Redesigning a minibinder against a DUF306 domain protein

The target was a DUF306 domain-containing protein from Alphaproteobacteria, possibly represented here by just one domain. Its binding site lay on beta strands and mixed small and hydrophobic residues with several arginines.

Target sequence: MRAFLIAAAAMATCITSASAQSRDAFEGTWAFQTSSYGTEQVGAIMSGAAVISRARGGRYTIRLISNERLVNRETGESAFLTARQACTGENSDGQFTISCQMAEPLEGYEADNFVLQQGETDQLVGVLSSNTSSQVTFSRLR

Starting binder sequence: EELYEFFRERLEEFREYFPEDYEMMLAYLEYLFSRNFSPEEREFVEEFFSHFFSAFGLDFEEFARRFR

The predicted pose of the binder on its target:
Amino acid sequence: MRAFLIAAAAMATCITSASAQSRDAFEGTWAFQTSSYGTEQVGAIMSGAAVISRARGGRYTIRLISNERLVNRETGESAFLTARQACTGENSDGQFTISCQMAEPLEGYEADNFVLQQGETDQLVGVLSSNTSSQVTFSRLR
Amino acid sequence: EELYEFFRERLEEFREYFPEDYEMMLAYLEYLFSRNFSPEEREFVEEFFSHFFSAFGLDFEEFARRFR
């Protein structure tokens, strides 16, 4: 039973149960994972979670925690980089752009950016855009 | 199942260290354990949460010791 996100009519956050389709397409709690990226020597995959909150004018505030797993392709040794990032999101004609800053400095780590659009239900798809680019999928948790 | 409860209890026990991130981390934990669970996925979950706690200055080795 979905008690919290009861759909709304013209009143935006309508409390009636007439429809459950008033959920913002981007607001929510999300899990994400990229496809593999990196160099011939070092492979990487990033995954984590984000909370996206609606602000004004098609803008959003986002808290994001990521874990980048690095693997030496020759030896199989792995390492992890955990980053807390504070981000802003903007919806422009269905393209959702996330721009992040480090919430806590991590030497040598540059904050991540994403360019997403709606995919299947409760899914955002697009690219992680930083030093390299990789496909990414966000799956809604809440 | 025991792994889930272990991490859930740790998230709640140390909630005051990450009050703004608690709900997100709890949701993520529930997501991870709602899927089929392979040995590789178990190792990933242990590493992810250990590094998460380490980002707040909590003892990584203590958590690993308790679970072994």
């Amino acid at each position: 039973m979905r008690a919290f996100l009861i759909a709304a009519a013209a009143m935006a956050t309508c409390i009636t149960s007439a429809s459950a389709q008033s959920r913002d397409a981007f607001e929510g709690t999300w899990a994400f994972q990229t496809s593999s990226y990196g160099t011939e020597q070092v492979g990487a995959i990033m995954s984590g979670a984000a909370v996206i909150s609606r602000a004004r004018g098609g803008r959003y505030t986002i808290r994001l925690i990521s874990n980048e797993r690095l693997v030496n392709r020759e030896t199989g040794e792995s390492a992890f980089l955990t980053a807390r990032q504070a981000c802003t999101g903007e919806n422009s004609d269905g393209q959702f752009t996330i721009s992040c800053q480090m919430a806590e400095p991590l030497e040598g780590y540059e904050a991540d950016n994403f360019v997403l659009q709606q995919g299947e239900t409760d899914q955002l798809v697009g690219v992680l855009s930083s030093n390299t680019s990789s496909q990414v999928t966000f799956s809604r948790l809440r | 199942e025991e792994l889930y409860e272990f991490f859930r209890e740790r998230l709640e026990e140390f909630r005051e260290y990450f009050p703004e991130d608690y709900e997100m981390m709890l949701a993520y934990l529930e997501y991870l354990f709602s899927r089929n669970f392979s040995p590789e996925e178990r190792e990933f979950v242990e590493e992810f949460f250990s590094h998460f706690f380490s980002a707040f200055g909590l003892d990584f080795e203590e958590f690993a010791r308790r679970f072994r």

The 68-residue binder met the site with its second and third helices. Each trial modified the running best, initially the starting design. All structures and binding effects were computed, and only experiments could confirm them.

Trial 1. Proline in place of the binder's Ala27 (helix 2), with isoleucine in place of Ala55 (helix 3), was predicted to be very harmful. Ala27 had rested against the target's Arg142, while Ala55 had no stable contact. The variant could not be placed reliably. Proline may have disrupted the helix, though the isoleucine could also have contributed.

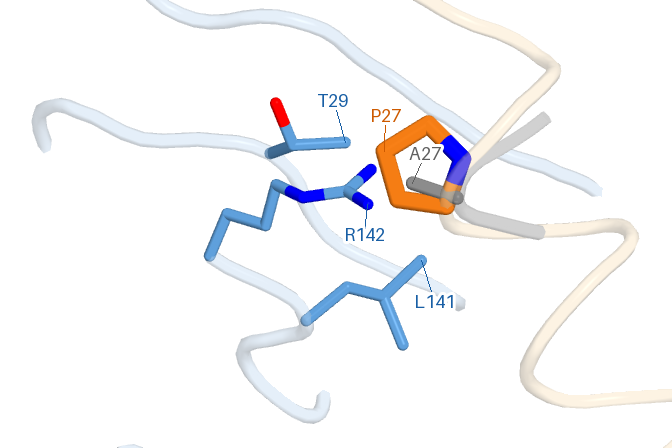
Proline in place of Ala27, overlaid on the earlier pose near Thr29, Leu141 and Arg142, with the old side chain gray, the new one orange and target residues blue. Here and below, any dashes link polar atoms that lie close in one sampled model; a bond that most other predictions lack is treated as absent in the text.

Trial 2. With tryptophan in place of Asp21 (helix 2) and leucine in place of Phe52 (helix 3), predicted binding was weaker. Asp21 had formed salt bridges with the target's Arg63 and Arg84, and both original residues had touched its Ile65. No dependable pose emerged, plausibly because an acid facing two arginines was gone and Ile65 was less well covered.

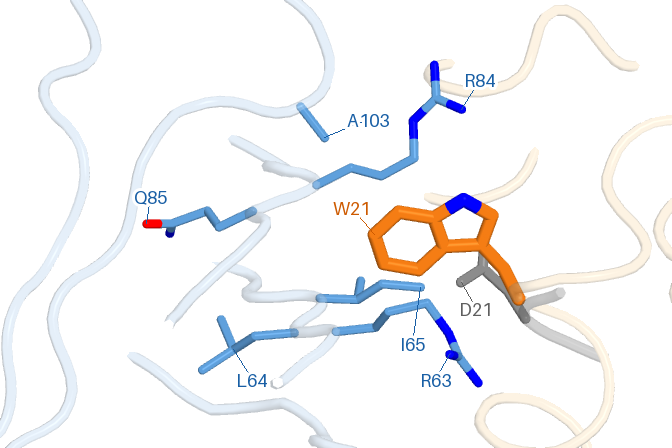
Tryptophan in place of Asp21, near target Arg63, Ile65 and Arg84.

Trial 3. Tyrosine in place of His51, in helix 3, was expected to hurt. The histidine had lain against the target's Phe80, and without it the binding geometry became uncertain. The longer tyrosine may not have fitted the same space.

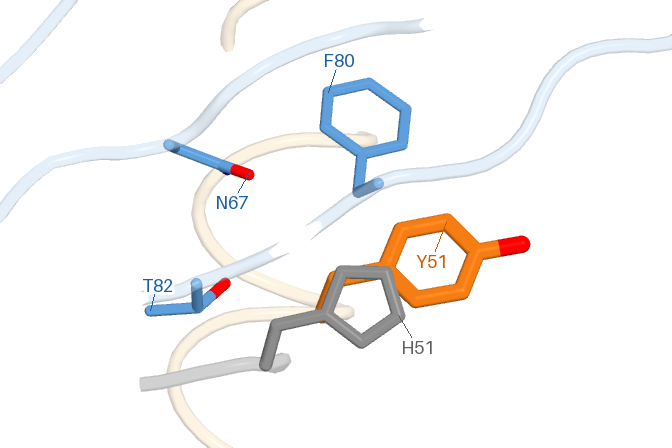
Tyrosine in place of His51, near target Asn67, Phe80 and Thr82.

Trial 4. Arginine in place of Met24 (helix 2) and leucine in place of Phe48 (helix 3) made predicted binding much weaker. Met24 had covered the target's Ala49, Ala50, Val51 and Ile65, and Phe48 had met Asn67. No convincing complex resulted. Burying a charge on that nonpolar patch was a likely cost, although the replacements were not tested separately.

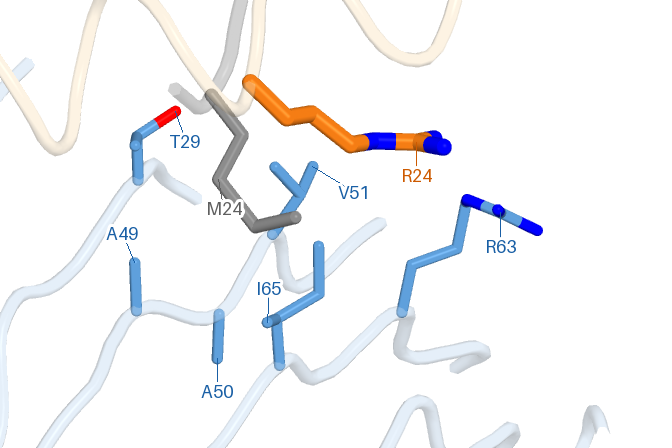
Arginine in place of Met24, overlaid on the earlier pose near target Ala49, Ala50, Val51 and Ile65.

Trial 5. Isoleucine in place of Met25 (helix 2), together with tryptophan in place of Phe48, was predicted to be helpful. Ile25 kept the contact with the target's Ile65. Trp48 still met Asn67, but also reached Gly48 and hydrogen-bonded to Ser47, while the binder's Tyr28 lost touch with Leu141. A broad ring with a hydrogen-bond donor seemed to suit these small, polar neighbors. Both replacements entered the running best.

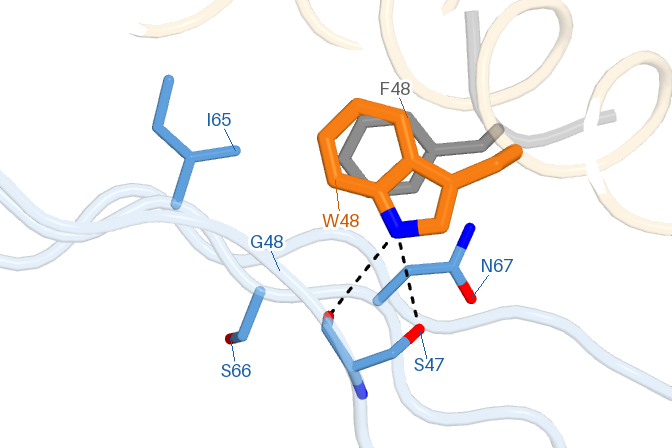
Tryptophan in place of Phe48, near target Ser47, Gly48 and Asn67.

Trial 6. Aspartate in place of Glu20 and histidine in place of Tyr28, both in helix 2, were expected to hurt badly. Glu20 had paired with the target's Arg63, and Tyr28 had covered Ala31, Gly48 and Ala49. The pose became unreliable. The shorter acid may have fallen short of the arginine, or the smaller, more polar ring may have covered the patch poorly.

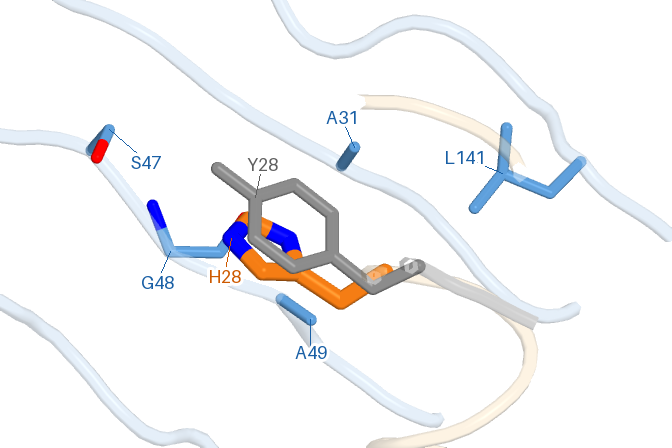
Histidine in place of Tyr28, near target Ala31, Gly48 and Ala49.

Trial 7. For tryptophan in place of Glu20 and tyrosine in place of Asp21, predicted binding was far weaker. Both acids had formed salt bridges with the target's Arg63, which neutral rings could not replace. That loss probably helped explain why no trustworthy pose was found.

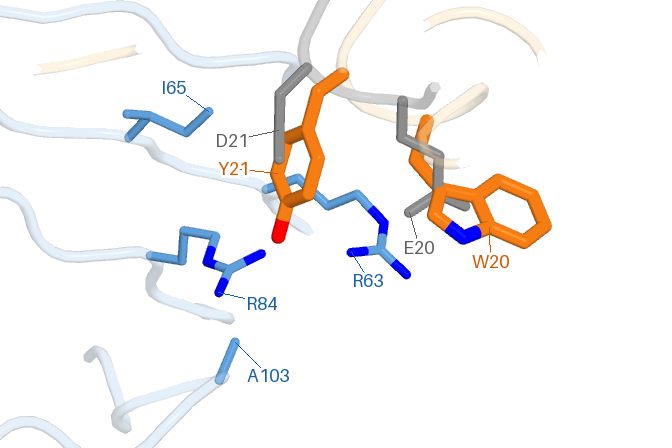
Tryptophan in place of Glu20 and tyrosine in place of Asp21, near target Arg63, Ile65 and Arg84.

Trial 8. Tyrosine in place of Glu23 (helix 2), with asparagine in place of Phe52, was predicted to be very harmful. Glu23 had only grazed the target's Arg142, whereas Phe52 had packed against Ile65. The binder's placement was unresolved, perhaps because a small amide was a poor partner for that hydrophobic residue.

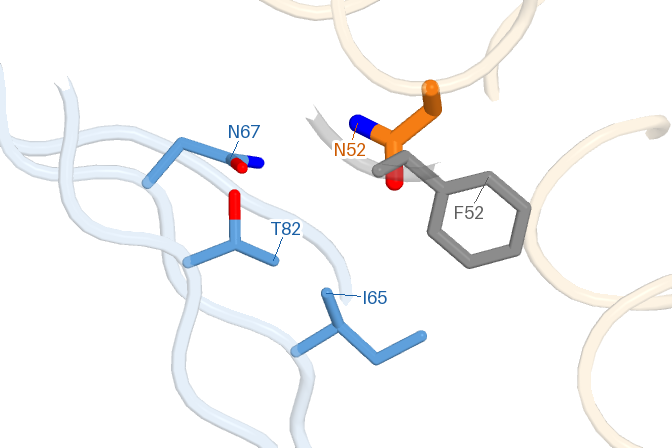
Asparagine in place of Phe52, near target Ile65, Asn67 and Thr82.

Trial 9. Phenylalanine in place of Tyr28 and aspartate in place of Glu47 (helix 3) gave weaker predicted binding. The ring kept the target's Ala31 and Ala49 but traded Gly48 for Leu141. The shorter acid kept a salt bridge to Arg69 but no longer reached Phe80. New contacts elsewhere, including a salt bridge from the binder's Glu23 to Arg142, apparently did not compensate.

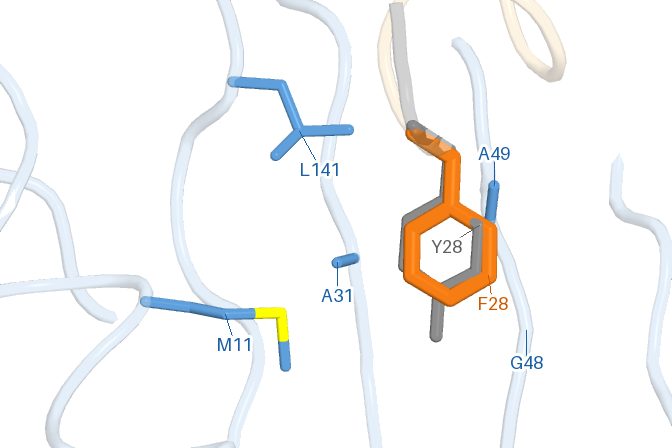
Phenylalanine in place of Tyr28, with the old binder overlaid on the new pose near target Ala31, Gly48, Ala49 and Leu141.

Trial 10. Serine in place of Ala55 was expected to help. Like alanine, it sat against the target's Thr82, but it added hydrogen bonds to Arg84 through both its hydroxyl and its backbone. It apparently supplied a polar partner with little extra bulk, and Ser55 joined the running best.

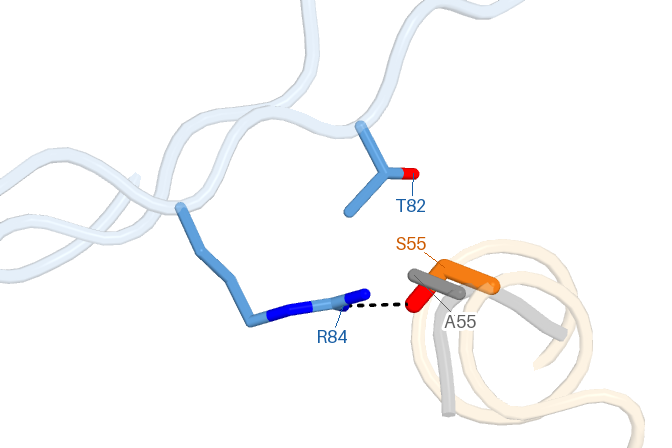
Serine in place of Ala55, near target Thr82 and Arg84.

Trial 11. Glutamate in place of Tyr17 (helix 1), with methionine in place of Ile25, was predicted to be harmful. Neither residue at 17 held a target contact, and either one at 25 touched the target's Ile65. Elsewhere, the binder's Asp21 gained a salt bridge to Arg84, but Ser55 lost its hydrogen bonds to that arginine and Met24 lost contact with Thr29, suggesting an indirect shift in the fit.

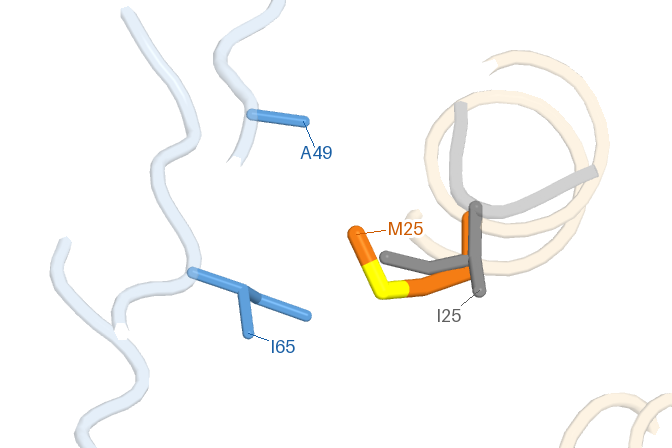
Methionine in place of Ile25, near target Ala49 and Ile65.

Trial 12. Alanine in place of Ile25 and arginine in place of Glu47 were expected to hurt severely. The variant had no well-defined pose. Alanine offered less bulk to cover the target's Ile65, and arginine put a positive charge where glutamate had paired with Arg69. Either could have been responsible.

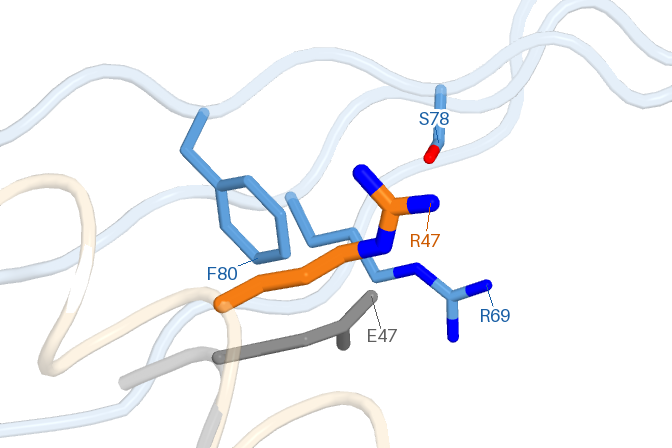
Arginine in place of Glu47, near target Arg69, Ser78 and Phe80.

Trial 13. With tyrosine in place of Phe18, in the loop before helix 2, predicted binding was much weaker. Unlike phenylalanine, the tyrosine settled against the target's Arg84, which also gained a salt bridge from the binder's Asp21. However, hydrogen bonds from Ser55's backbone to Arg84 and from Trp48 to the target's Ser47 backbone disappeared, as did Met24's contact with Thr29. The added hydroxyl may have unsettled a better arrangement.

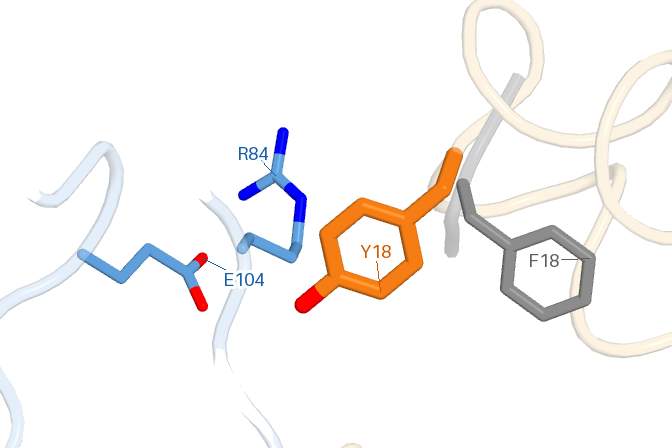
Tyrosine in place of Phe18, near target Arg84 and Glu104.

Trial 14. Arginine in place of both Glu23 and Ser55 was predicted to be highly harmful. Position 23 lost its marginal contact with the target's Arg142. Arg55 hydrogen-bonded to the Thr82 backbone and formed a salt bridge with Glu104, but gave up serine's bonds to Arg84. Both new positive charges lay near target arginines, which may have outweighed the gains.

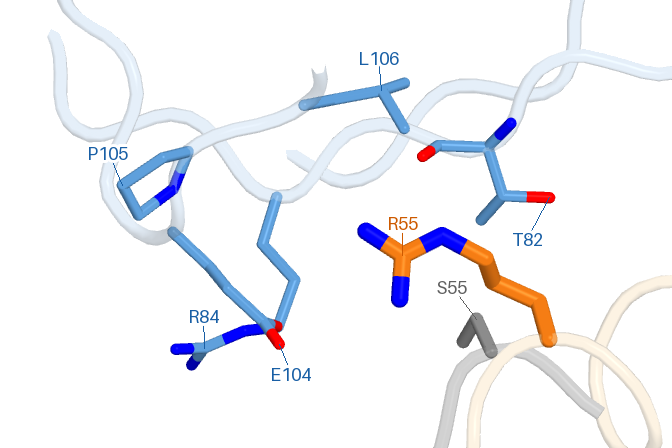
Arginine in place of Ser55, near target Thr82, Arg84 and Glu104.

Trial 15. Tyrosine in place of Phe56 (helix 3) and isoleucine in place of Phe60 (the following loop) made predicted binding stronger. Tyr56 lay against the target's Arg84 as phenylalanine had, and position 60 remained without a stable contact. The binder's Ala27 regained contact with Arg142, but the contacts offered little further explanation. Both replacements were carried into the running best.

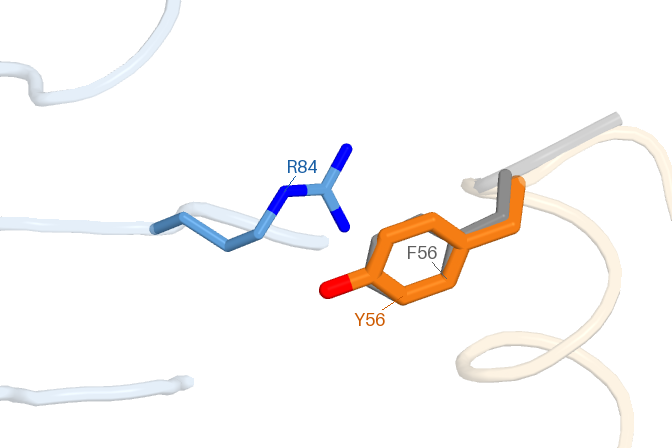
Tyrosine in place of Phe56, near target Arg84.

Trial 16. Arginine in place of Ala27, with isoleucine in place of Val45 (helix 3), was predicted to be harmless but no real improvement. Alanine had touched the target's Leu141 and Arg142. Arginine left Leu141 and hydrogen-bonded to Thr29 and the Arg142 backbone, while the binder's Glu30 lost its salt bridge to Arg142. Position 45 held no contact either way. Gains and losses seemed to cancel, and neither replacement was kept.

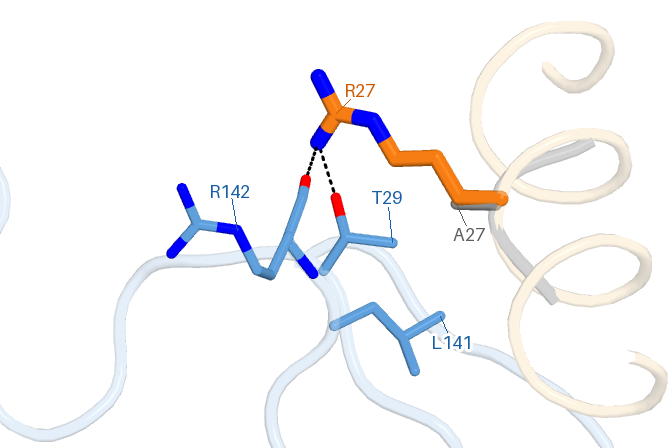
Arginine in place of Ala27, near target Thr29, Leu141 and Arg142.

Trial 17. Threonine in place of Trp48 and tyrosine in place of Phe52 were expected to hurt greatly. Tryptophan had hydrogen-bonded to the target's Ser47 and Asn67 and covered Gly48 and Ile65, whereas threonine merely touched Asn67. Tyr52 kept the Ile65 contact, making the missing indole the likelier cause. A new hydrogen bond from the binder's Tyr28 to Ser47 did not make up the difference.

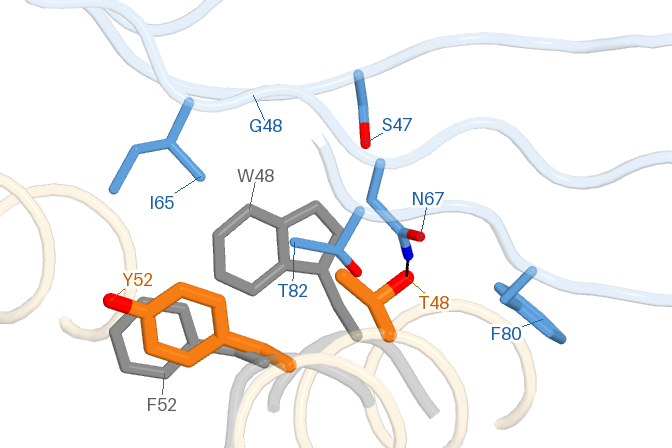
Threonine in place of Trp48 and tyrosine in place of Phe52, near target Ser47, Gly48, Ile65 and Asn67.

Trial 18. Histidine in place of Tyr28 and glutamine in place of Glu30 (helix 2) left predicted binding far weaker. No credible pose remained. Glutamine lacked the charge for Glu30's salt bridge to the target's Arg142, and histidine may have been too polar for Ala31 and Ala49. This echoed trial 6, though histidine was never tested alone.

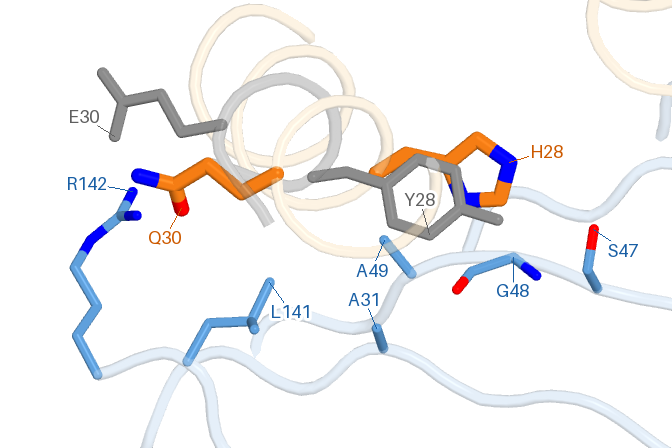
Histidine in place of Tyr28 and glutamine in place of Glu30, near target Ala31, Gly48, Ala49 and Arg142.

Trial 19. Alanine in place of Tyr22, in helix 2, was predicted to be very harmful. Neither residue held a target contact, yet the binder's Met24 lost the target's Thr29 and Trp48 lost Ile65. The tyrosine may have supported the binder's own fold and so positioned the interface.

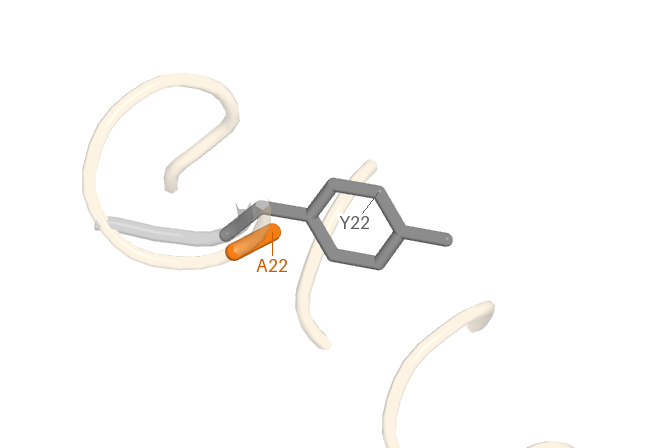
Alanine in place of Tyr22, with no target residue close enough to draw.

The best design overall came from trial 15 and carried Ile25, Trp48, Ser55, Tyr56 and Ile60. Its predicted binding was much stronger than the starting design's, and its interface was modelled with confidence.

Final binder sequence: EELYEFFRERLEEFREYFPEDYEMILAYLEYLFSRNFSPEEREFVEEWFSHFFSSYGLDIEEFARRFR

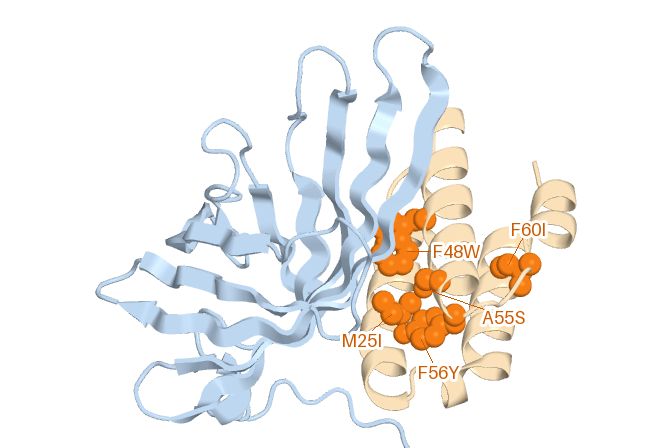
The final complex, with the target pale blue, the binder pale orange and side chains that differ from the start as orange spheres.

The predictions favored a hydrophobic center, with the binder's Met24, Ile25 and Phe52 around the target's Ile65 and Tyr28 over Ala31, Gly48 and Ala49. Beside it, they favored tryptophan at binder position 48, packing and hydrogen-bonding along Ser47 and Asn67. Around this center, the preferred designs matched target arginines with acids: Glu20 and Asp21 for Arg63, Glu30 for Arg142 and Glu47 for Arg69. They also kept His51 against Phe80, and met Arg84 with a small hydroxyl at 55 and an aromatic ring at 56.

The predictions argued against removing those acids, putting charged or small polar residues in the center, and placing proline in helix 2, although that evidence came from paired replacements. Single replacements favored keeping Phe18, Tyr22 and His51, the first two despite having no stable target contact. New contacts were no guarantee of stronger predicted binding when they came at the expense of existing ones.